A binder for this site on the non-canonical purine NTP pyrophosphatase from Vibrio faced a problem of mixed chemistry. Acidic side chains, a helical face and loops rich in proline lay close together, so one nanobody had to accommodate charges, hydrogen-bonding groups and nonpolar surface at once.

Target sequence: MKIVTSNQKKLGEFRRLLQDNSITAALGLDLKEVASDDPITVIKYKCLAAGEGCVVEDTVLEIDGECVTDIRYKLSELQDRSTPSRLSWITTLGLITNGTLSVYQGVILGDFKPCPILPNDAFGFDPYFKPDGSDSTLYELELLGDKDLYSARHKAITALKNGSRLLALPISEIPPWTGAWQNEE

Starting nanobody: QVQLVESGGGSVQPGGSLRLSCVVSGYTFNIYYVGWFRQVPGKGLEWVSGIYLIGGNTYYADSVKGRFTISQDNAKNTVYLQMNSLKPEDTAMYYCAAYELDSRGESLYAYWGKGTQVTVSS

This is the structural model for those sequences.
Amino acid sequence: MKIVTSNQKKLGEFRRLLQDNSITAALGLDLKEVASDDPITVIKYKCLAAGEGCVVEDTVLEIDGECVTDIRYKLSELQDRSTPSRLSWITTLGLITNGTLSVYQGVILGDFKPCPILPNDAFGFDPYFKPDGSDSTLYELELLGDKDLYSARHKAITALKNGSRLLALPISEIPPWTGAWQNEE
Amino acid sequence: QVQLVESGGGSVQPGGSLRLSCVVSGYTFNIYYVGWFRQVPGKGLEWVSGIYLIGGNTYYADSVKGRFTISQDNAKNTVYLQMNSLKPEDTAMYYCAAYELDSRGESLYAYWGKGTQVTVSS
């Protein structure tokens, strides 16, 4: 199995969660993304570009139901809201096997938690994300060793491991993309 | 790369004032938050104050509220900590930290200065 990623931490999570150290990165693939707010549409065309046997990943943060383009411009506003904003981490995986595209997804819902005191060693947005079902942020859960219970990527990889597909379709049924392409930076 | 340089430390009598500066230079585009921390030898780091560079929201530890003021001058890429009514227990090495977060919120990194000593003694 090959994973299309340049992110060594993501590769390590795939190896750990699938219990397979033989998993390799598909190097030299620069995959363009279609301009779409639908994670399923994004993963379809990203998988077609990667080809057979490559796992493709896309992870998005949504705030109040909308994809975030630059979280840094929203953080000060979110800190001061009287009602917590609703958050979603959505990880979508795609894999083509024998001409069939399989899609897997993990979703974590939560509330924004103000964090005026940033820790020295936080991972990304985790100090601000309090998942449903926990009184702790993702950062605090990681310190306790419990973050995997509330990880969108963990849920998506578990679905892939178990064959629990969100959808499957023949690649022959996917039309050529005629829309815009996302700027890549 | 991002570099931080603190200045403005020194010795002062109790009740006195100092103004610390933290100059942030280099590729600073993704820096969104600056914090001041302090450390007494043999103890851990203590967060003192922080500022969101976008929006300007400021925050303070209870031990310094009403005495310390954090502010920014974006034209100079500088964050200040005005310290008034200084007490002997404010004696510490003071560090600034600049926090970088990517636009998607997947990666956070902190850059640290070398610190500036503040000594409050009678």
């Amino acid at each position: 199995m090959k994973i299309v990623t340049s992110n060594q931490k993501k590769l390590g999570e795939f190896r750990r969660l699938l219990q397979d150290n033989s998993i390799t990165a598909a190097l030299g693939l620069d995959l363009k993304e279609v301009a779409s707010d639908d994670p399923i549409t994004v993963i379809k065309y990203k998988c077609l570009a990667a080809g057979e046997g490559c796992v493709v990943e896309d992870t998005v943060l949504e705030i109040d139901g909308e994809c975030v383009t630059d979280i840094r411009y929203k953080l000060s506003e979110l800190q001061d809201r009287s009602t917590p904003s609703r958050l979603s981490w959505i990880t979508t995986l795609g894999l083509i096997t024998n001409g069939t595209l399989s899609v897997y997804q993990g979703v974590i819902l939560g509330d924004f938690k103000p964090c005026p005191i940033l820790p020295n060693d936080a991972f990304g947005f985790d100090p601000y994300f309090k998942p449903d079902g926990s009184d702790s942020t993702l950062y605090e859960l990681e310190l306790l060793g419990d973050k995997d219970l509330y990880s969108a990527r963990h849920k998506a990889i578990t679905a892939l491991k178990n064959g629990s597909r969100l959808l499957a379709l023949p690649i022959s049924e996917i039309p050529p993309w005629t829309g815009a392409w996302q700027n890549e930076e | 790369q991002v570099q931080l340089v603190e200045s403005g430390g020194g010795s002062v009598q109790p009740g006195g004032s100092l103004r610390l500066s933290c100059v942030v230079s280099g590729y600073t585009f993704n820096i969104y938050y600056v914090g001041w921390f302090r450390q007494v030898p043999g103890k851990g780091l203590e967060w003192v104050s922080g500022i969101y560079l976008i929006g300007g929201n400021t925050y303070y530890a209870d031990s310094v509220k009403g005495r310390f003021t954090i502010s920014q001058d974006n034209a100079k890429n500088t964050v200040y900590l005005q310290m008034n009514s200084l007490k002997p227990e404010d004696t510490a090495m003071y560090y600034c930290a600049a926090y970088e977060l990517d636009s998607r919120g997947e990666s956070l990194y902190a850059y640290w200065g070398k610190g500036t000593q503040v000594t409050v003694s009678s």

All structures and binding effects here were model predictions, and experiments might show otherwise. Residues were numbered sequentially along each chain, without an antibody numbering scheme. Every mutation was in the binder, and each variant was made from the incumbent, the best design so far.

## Variant 1: all three loops

Asparagine 30 to tryptophan, isoleucine 54 to phenylalanine, asparagine 57 to lysine and glutamate 106 to phenylalanine together came out behind in the prediction. Originally, Asn30 hydrogen-bonded to the target's Arg72, Ile54 lay against its Arg72 and Tyr73, Asn57 bonded to its Asp80, and Glu106 only grazed the surface. The variant could not be placed reliably, leaving the cause unresolved.

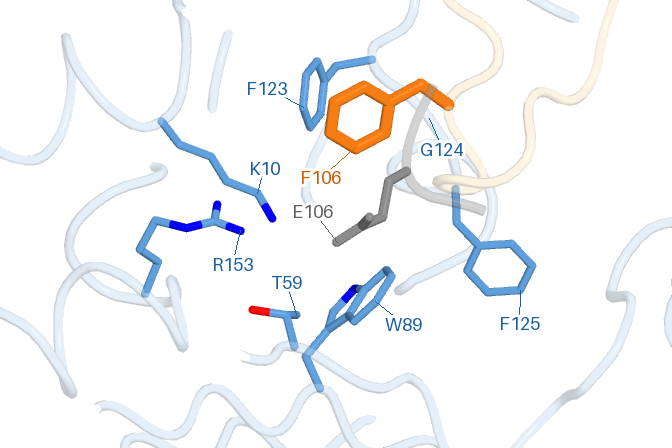
Glutamate 106 to phenylalanine, overlaid on the earlier pose, with the old side chain gray, the new one orange and target residues, including Lys10, Thr59 and Phe123, blue. Dashes in these pictures mark polar contacts in a single prediction; only those that persist from model to model count as bonds in the text.

## Variant 2: position 101

Leucine 101 to phenylalanine, in CDR3, came out behind in the prediction. Leucine had nestled against the target's Ile71, Arg72 and Gly124. Phenylalanine gave no dependable pose, perhaps because a rigid ring fitted less easily there.

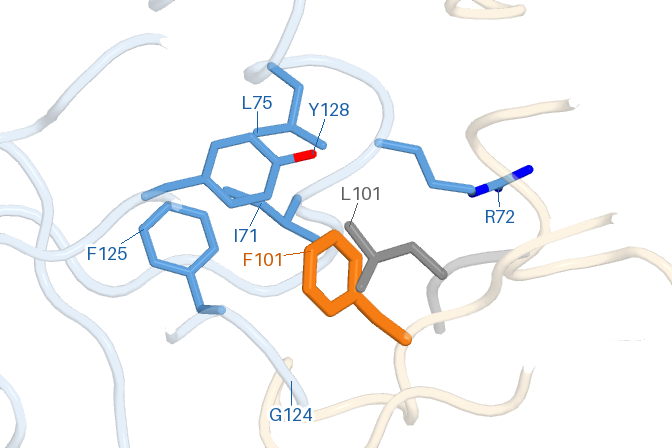
Leucine 101 to phenylalanine, near target Ile71, Arg72 and Gly124.

## Variant 3: positions 54 and 99

Pairing isoleucine 54 to asparagine with tyrosine 99 to aspartate left the design behind in the prediction. Its placement was uncertain. Both mutations shed nonpolar surface, which had covered the target's Arg72 and Tyr73 from CDR2 and its Leu118 from CDR3.

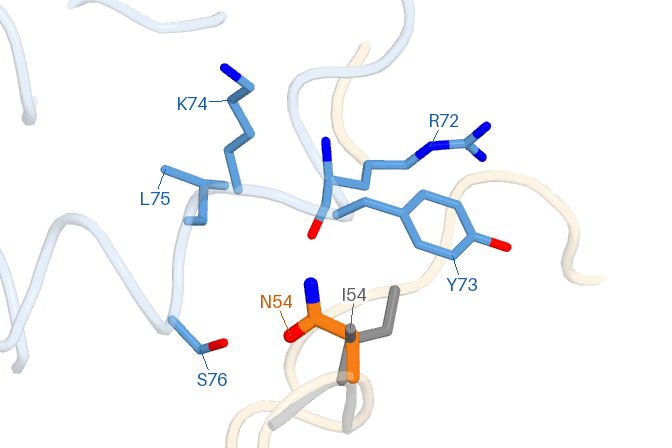
Isoleucine 54 to asparagine, overlaid on the earlier pose near target Arg72 and Tyr73.

## Variant 4: positions 102 and 104

The prediction put aspartate 102 to threonine plus arginine 104 to histidine behind. Asp102 had made little contact, but Arg104 had formed a salt bridge with the target's Glu33. No trustworthy pose emerged, possibly because histidine is shorter and mostly uncharged.

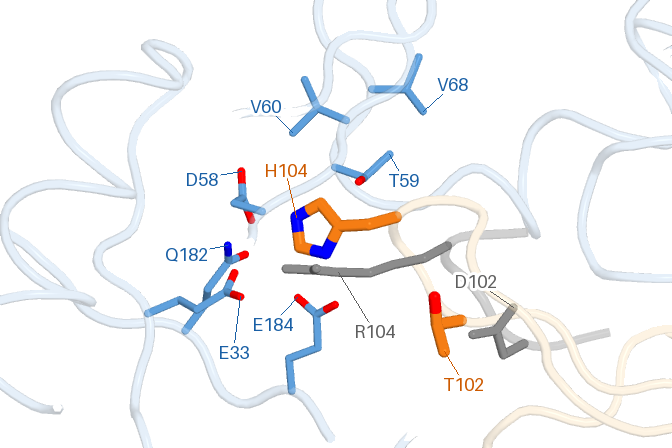
Arginine 104 to histidine and aspartate 102 to threonine, near target Glu33, Asp58 and Thr59.

## Variant 5: contacts in every loop

Tyrosine 32 to histidine, isoleucine 54 to leucine, glycine 105 to isoleucine and serine 107 to alanine came out behind in the prediction. Tyr32 had hydrogen-bonded to the target's Tyr128, and Gly105 had paired backbone to backbone with its Phe125. A branched side chain might have disturbed that pairing, but the pose was unreliable and no mutation was isolated.

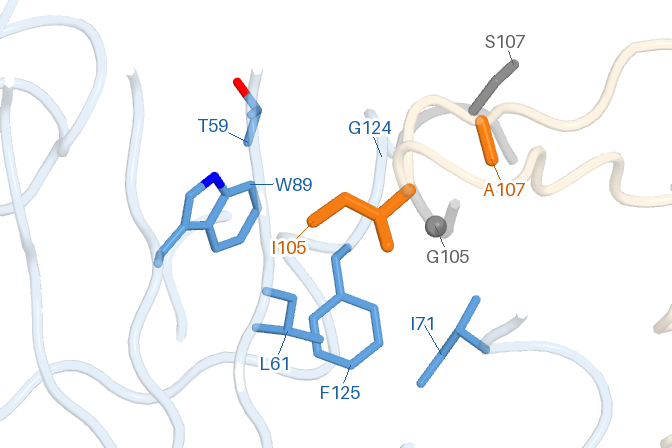
Glycine 105 to isoleucine and serine 107 to alanine, near target Gly124 and Phe125.

## Variant 6: serine at 104

Arginine 104 to serine, alone, fell behind in the prediction, and the complex became uncertain. Serine has neither the charge nor the reach to pair with the target's Glu33, which suggested that this salt bridge mattered.

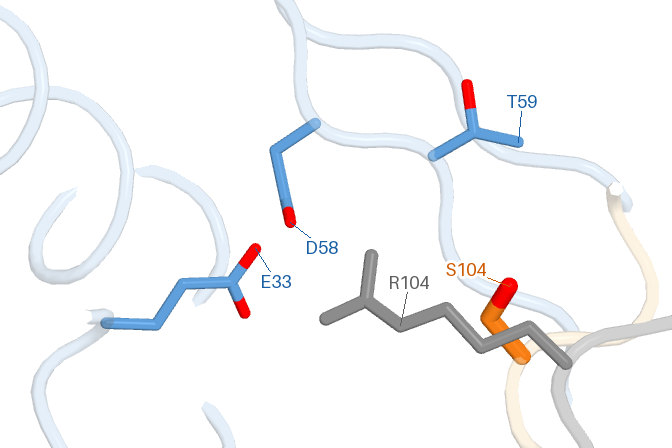
Arginine 104 to serine, near target Glu33, Asp58 and Thr59.

## Variant 7: positions 101 and 108

With leucine 101 to phenylalanine and leucine 108 to phenylalanine, the design came out behind in the prediction. Both leucines had rested on the target's Gly124. No firm pose was found, but Phe101 alone had done the same, so Phe108 could not be judged.

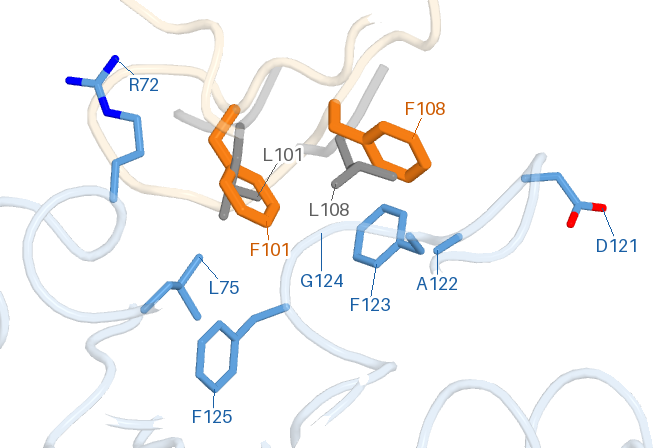
Leucines 101 and 108 to phenylalanine, overlaid on the earlier pose near target Arg72, Phe123 and Gly124.

## Variant 8: position 109

Tyrosine 109 to threonine came out ahead in the prediction and became the incumbent. Neither residue touched the target consistently, so the contacts did not explain the gain. An effect on the shape of CDR3 was one possibility.

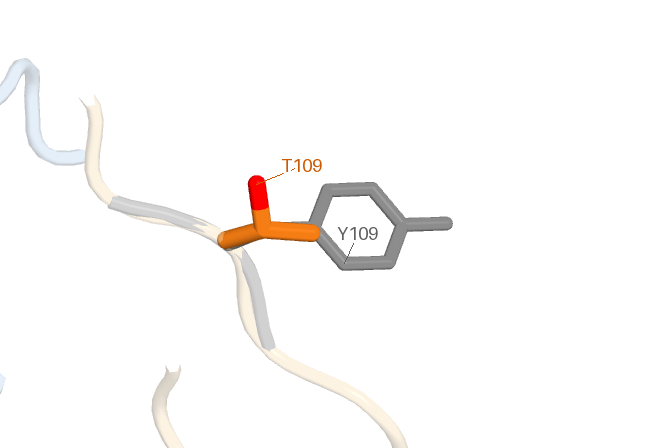
Tyrosine 109 to threonine, with no target residue close enough to draw.

## Variant 9: proline at 104

Arginine 104 to proline landed far behind in the prediction. In the incumbent, arginine formed a salt bridge with the target's Asp58 and hydrogen-bonded to the backbone of its Thr59. Proline, which offers neither interaction and constrains the loop, gave no credible pose.

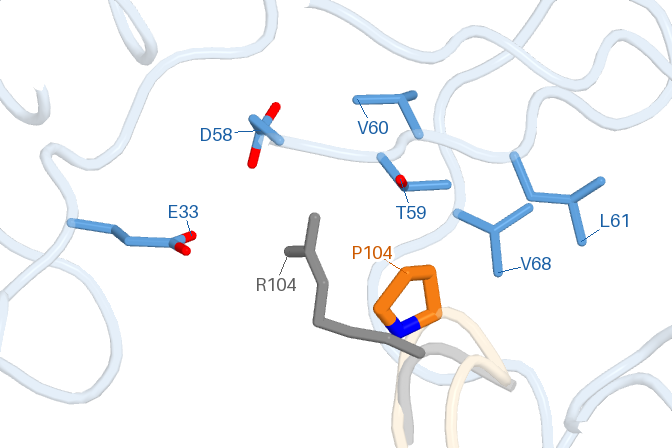
Arginine 104 to proline, near target Glu33, Asp58 and Thr59.

## Variant 10: position 32

Tyrosine 32 to valine, in CDR1, came out ahead in the prediction and was carried forward. Valine kept the packing against the target's Arg72 and Leu75, but gave up contact with its Leu118 and the hydrogen bond to its Tyr128. That bond was evidently dispensable, though these losses did not explain the improvement.

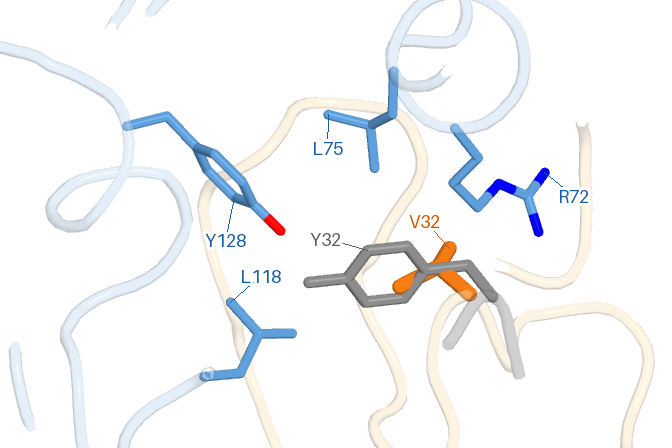
Tyrosine 32 to valine, near target Arg72, Leu75, Leu118 and Tyr128.

## Variant 11: along CDR3

Tyrosine 99 to glutamate, arginine 104 to glycine, serine 107 to proline and leucine 108 to aspartate came out far behind in the prediction, with no settled pose. The set removed the cation serving the target's Glu33 and Asp58, and put acids where Tyr99 and Leu108 had covered its Leu118. Either could have been costly.

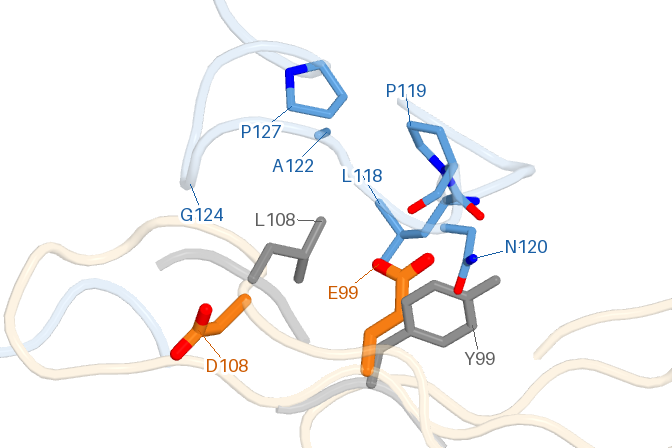
Leucine 108 to aspartate and tyrosine 99 to glutamate, overlaid on the earlier pose near target Leu118 and Gly124.

## Variant 12: position 33

Tyrosine 33 to isoleucine came out about level in the prediction and was not kept. Isoleucine still touched the target's Leu118, but lost the packing and backbone hydrogen bond at its Pro116. Gains elsewhere, including binder Tyr59 against target Gln79, may have compensated.

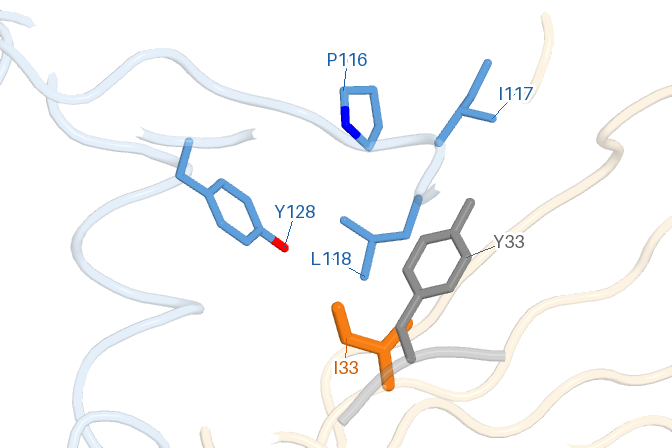
Tyrosine 33 to isoleucine, near target Pro116 and Leu118.

## Variant 13: positions 30 and 57

Asparagine 30 to tyrosine with asparagine 57 to threonine moved ahead in the prediction, making a new incumbent. Tyr30 traded a hydrogen bond to the target's Arg72 for packing on its Arg72 and Glu185. Thr57 retained hydrogen bonds to the target's Ser76 and Asp80, adding packing and a backbone bond at Ser76. A snugger CDR2 was a plausible reason, although neither mutation was tested alone.

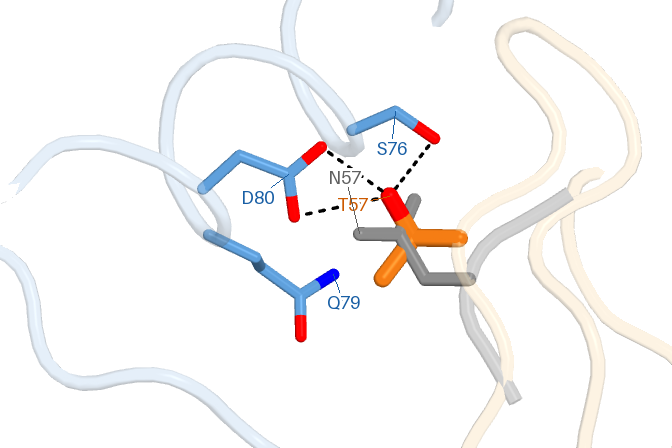
Asparagine 57 to threonine, near target Ser76, Gln79 and Asp80.

## Variant 14: positions 33, 55, 99 and 101

Tyrosine 33 to asparagine, glycine 55 to alanine, tyrosine 99 to phenylalanine and leucine 101 to tyrosine came out behind in the prediction. Tyr101 gained a hydrogen bond to the target's Gly124 backbone, so a ring could be accommodated in this combination. However, Phe99 lacked the hydroxyl for bonding to the target's Leu118 backbone and Asn120, Asn33 lost the target's Pro116, and CDR2 lost hydrogen bonds to the helix. Those losses may have outweighed the gains.

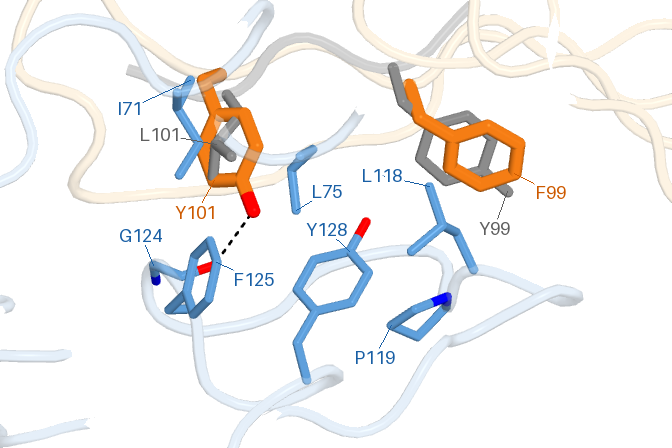
Leucine 101 to tyrosine and tyrosine 99 to phenylalanine, near target Ile71, Leu118 and Gly124.

## Variant 15: methionine at 101

The prediction placed leucine 101 to methionine roughly even with the incumbent, which stayed. Packing shifted from the target's Ile71 and Gly124 to its Arg72 and Leu75. A flexible nonpolar chain apparently found an equivalent fit.

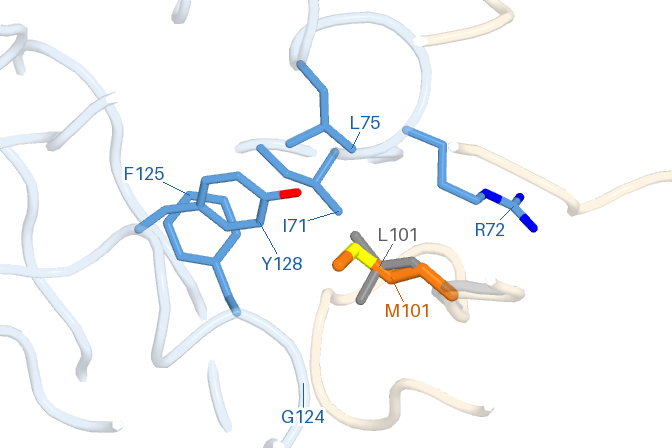
Leucine 101 to methionine, near target Ile71, Arg72, Leu75 and Gly124.

## Variant 16: positions 30, 33, 54 and 104

Tyrosine 30 to glycine, tyrosine 33 to leucine, isoleucine 54 to tryptophan and arginine 104 to lysine came out ahead in the prediction, and all were carried forward. Gly30 only brushed the target's Arg72, Leu33 kept its Leu118 but not Pro116, and Trp54 kept its Tyr73 but not Arg72. Lys104 preserved the salt bridges to the target's Glu33 and Asp58 without the Thr59 bond. Framework Phe37 newly met the target's Ile117. No single mutation could be credited.

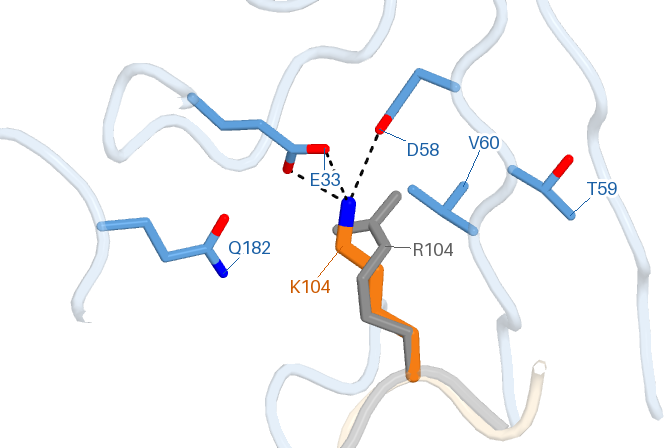
Arginine 104 to lysine, near target Glu33, Asp58 and Thr59.

## Variant 17: position 110

Alanine 110 to isoleucine came out behind in the prediction. Both residues touched the target's Asn120, but framework Trp112 lost its hydrogen bond and packing there, and Leu108 left the target's Gly124. The added bulk may have displaced these neighbours.

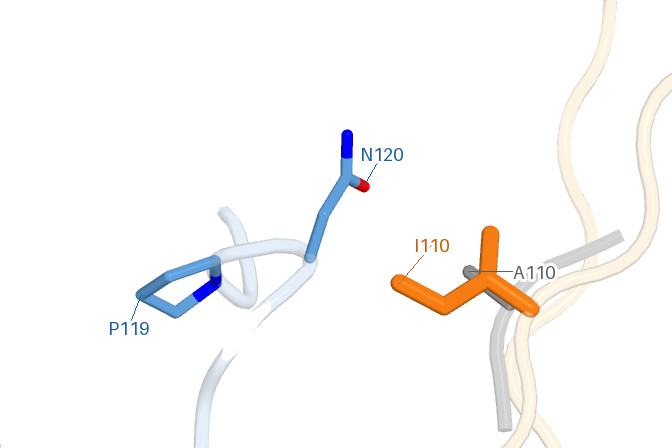
Alanine 110 to isoleucine, near target Pro119 and Asn120.

## Variant 18: CDR2 and CDR3

Glycine 55 to arginine, tyrosine 59 to valine, lysine 104 to arginine and leucine 108 to glutamine fell far behind in the prediction, without a reliable pose. Arginine had served at 104 before, so suspicion fell elsewhere. Gly55 had sat beside the target's Ser76, Tyr59 had engaged its Gln79 and Pro116, and Leu108 had covered its Leu118 and Gly124.

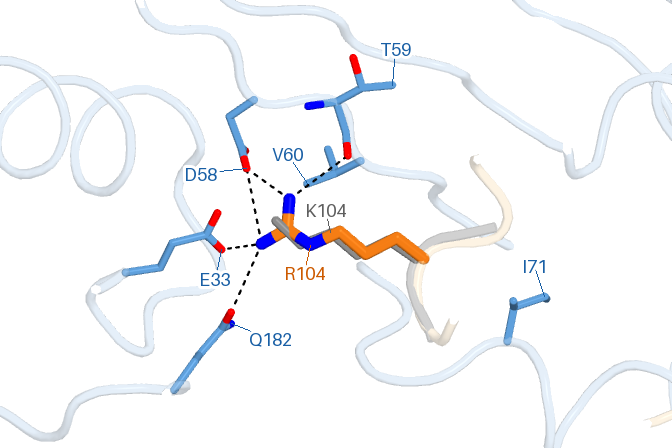
Lysine 104 to arginine, near target Glu33, Asp58 and Thr59.

## The resulting design

Variant 16 was the best overall, far ahead of the start in the prediction and with a confidently modelled interface. It differed from the start by Gly30, Val32, Leu33, Trp54, Thr57, Lys104 and Thr109.

Final nanobody: QVQLVESGGGSVQPGGSLRLSCVVSGYTFGIVLVGWFRQVPGKGLEWVSGIYLWGGTTYYADSVKGRFTISQDNAKNTVYLQMNSLKPEDTAMYYCAAYELDSKGESLTAYWGKGTQVTVSS

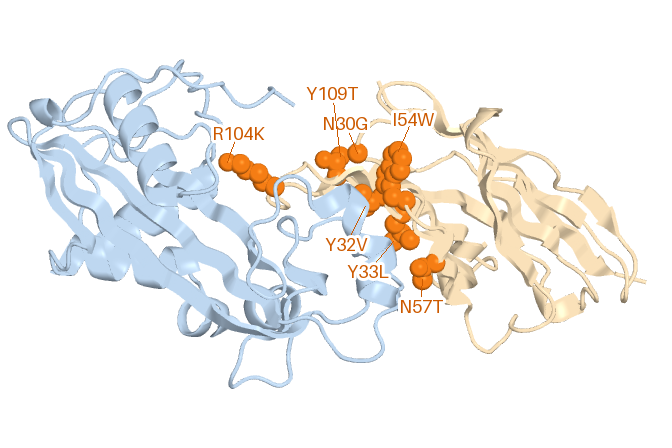
The final complex, with the target pale blue, the binder pale orange and side chains that differ from the start as orange spheres.

## What the target asked of a binder

The predictions favored a long cation at binder position 104, facing the target's Glu33 and Asp58. Beside it, binder Ser103 and Gly105 paired with the backbones of target Ile71 and Phe125.

On the target's helix, the favored design set a small nonpolar residue at 32 against Arg72 and Leu75, an aromatic at 54 against Tyr73, and threonine at 57 against Ser76 and Asp80. Binder Tyr52 and Tyr59 bridged the helix and the neighbouring loop. Binder Leu33, Tyr99 and Leu108 covered the target's Leu118, while framework Phe37 and Trp47 met its Ile117. Leucine or methionine suited position 101.

The predictions argued against losing the charge at 104, phenylalanine at 101 and added bulk at 110. Acids facing the target's Leu118 also looked unfavorable, though they were tried only alongside other mutations.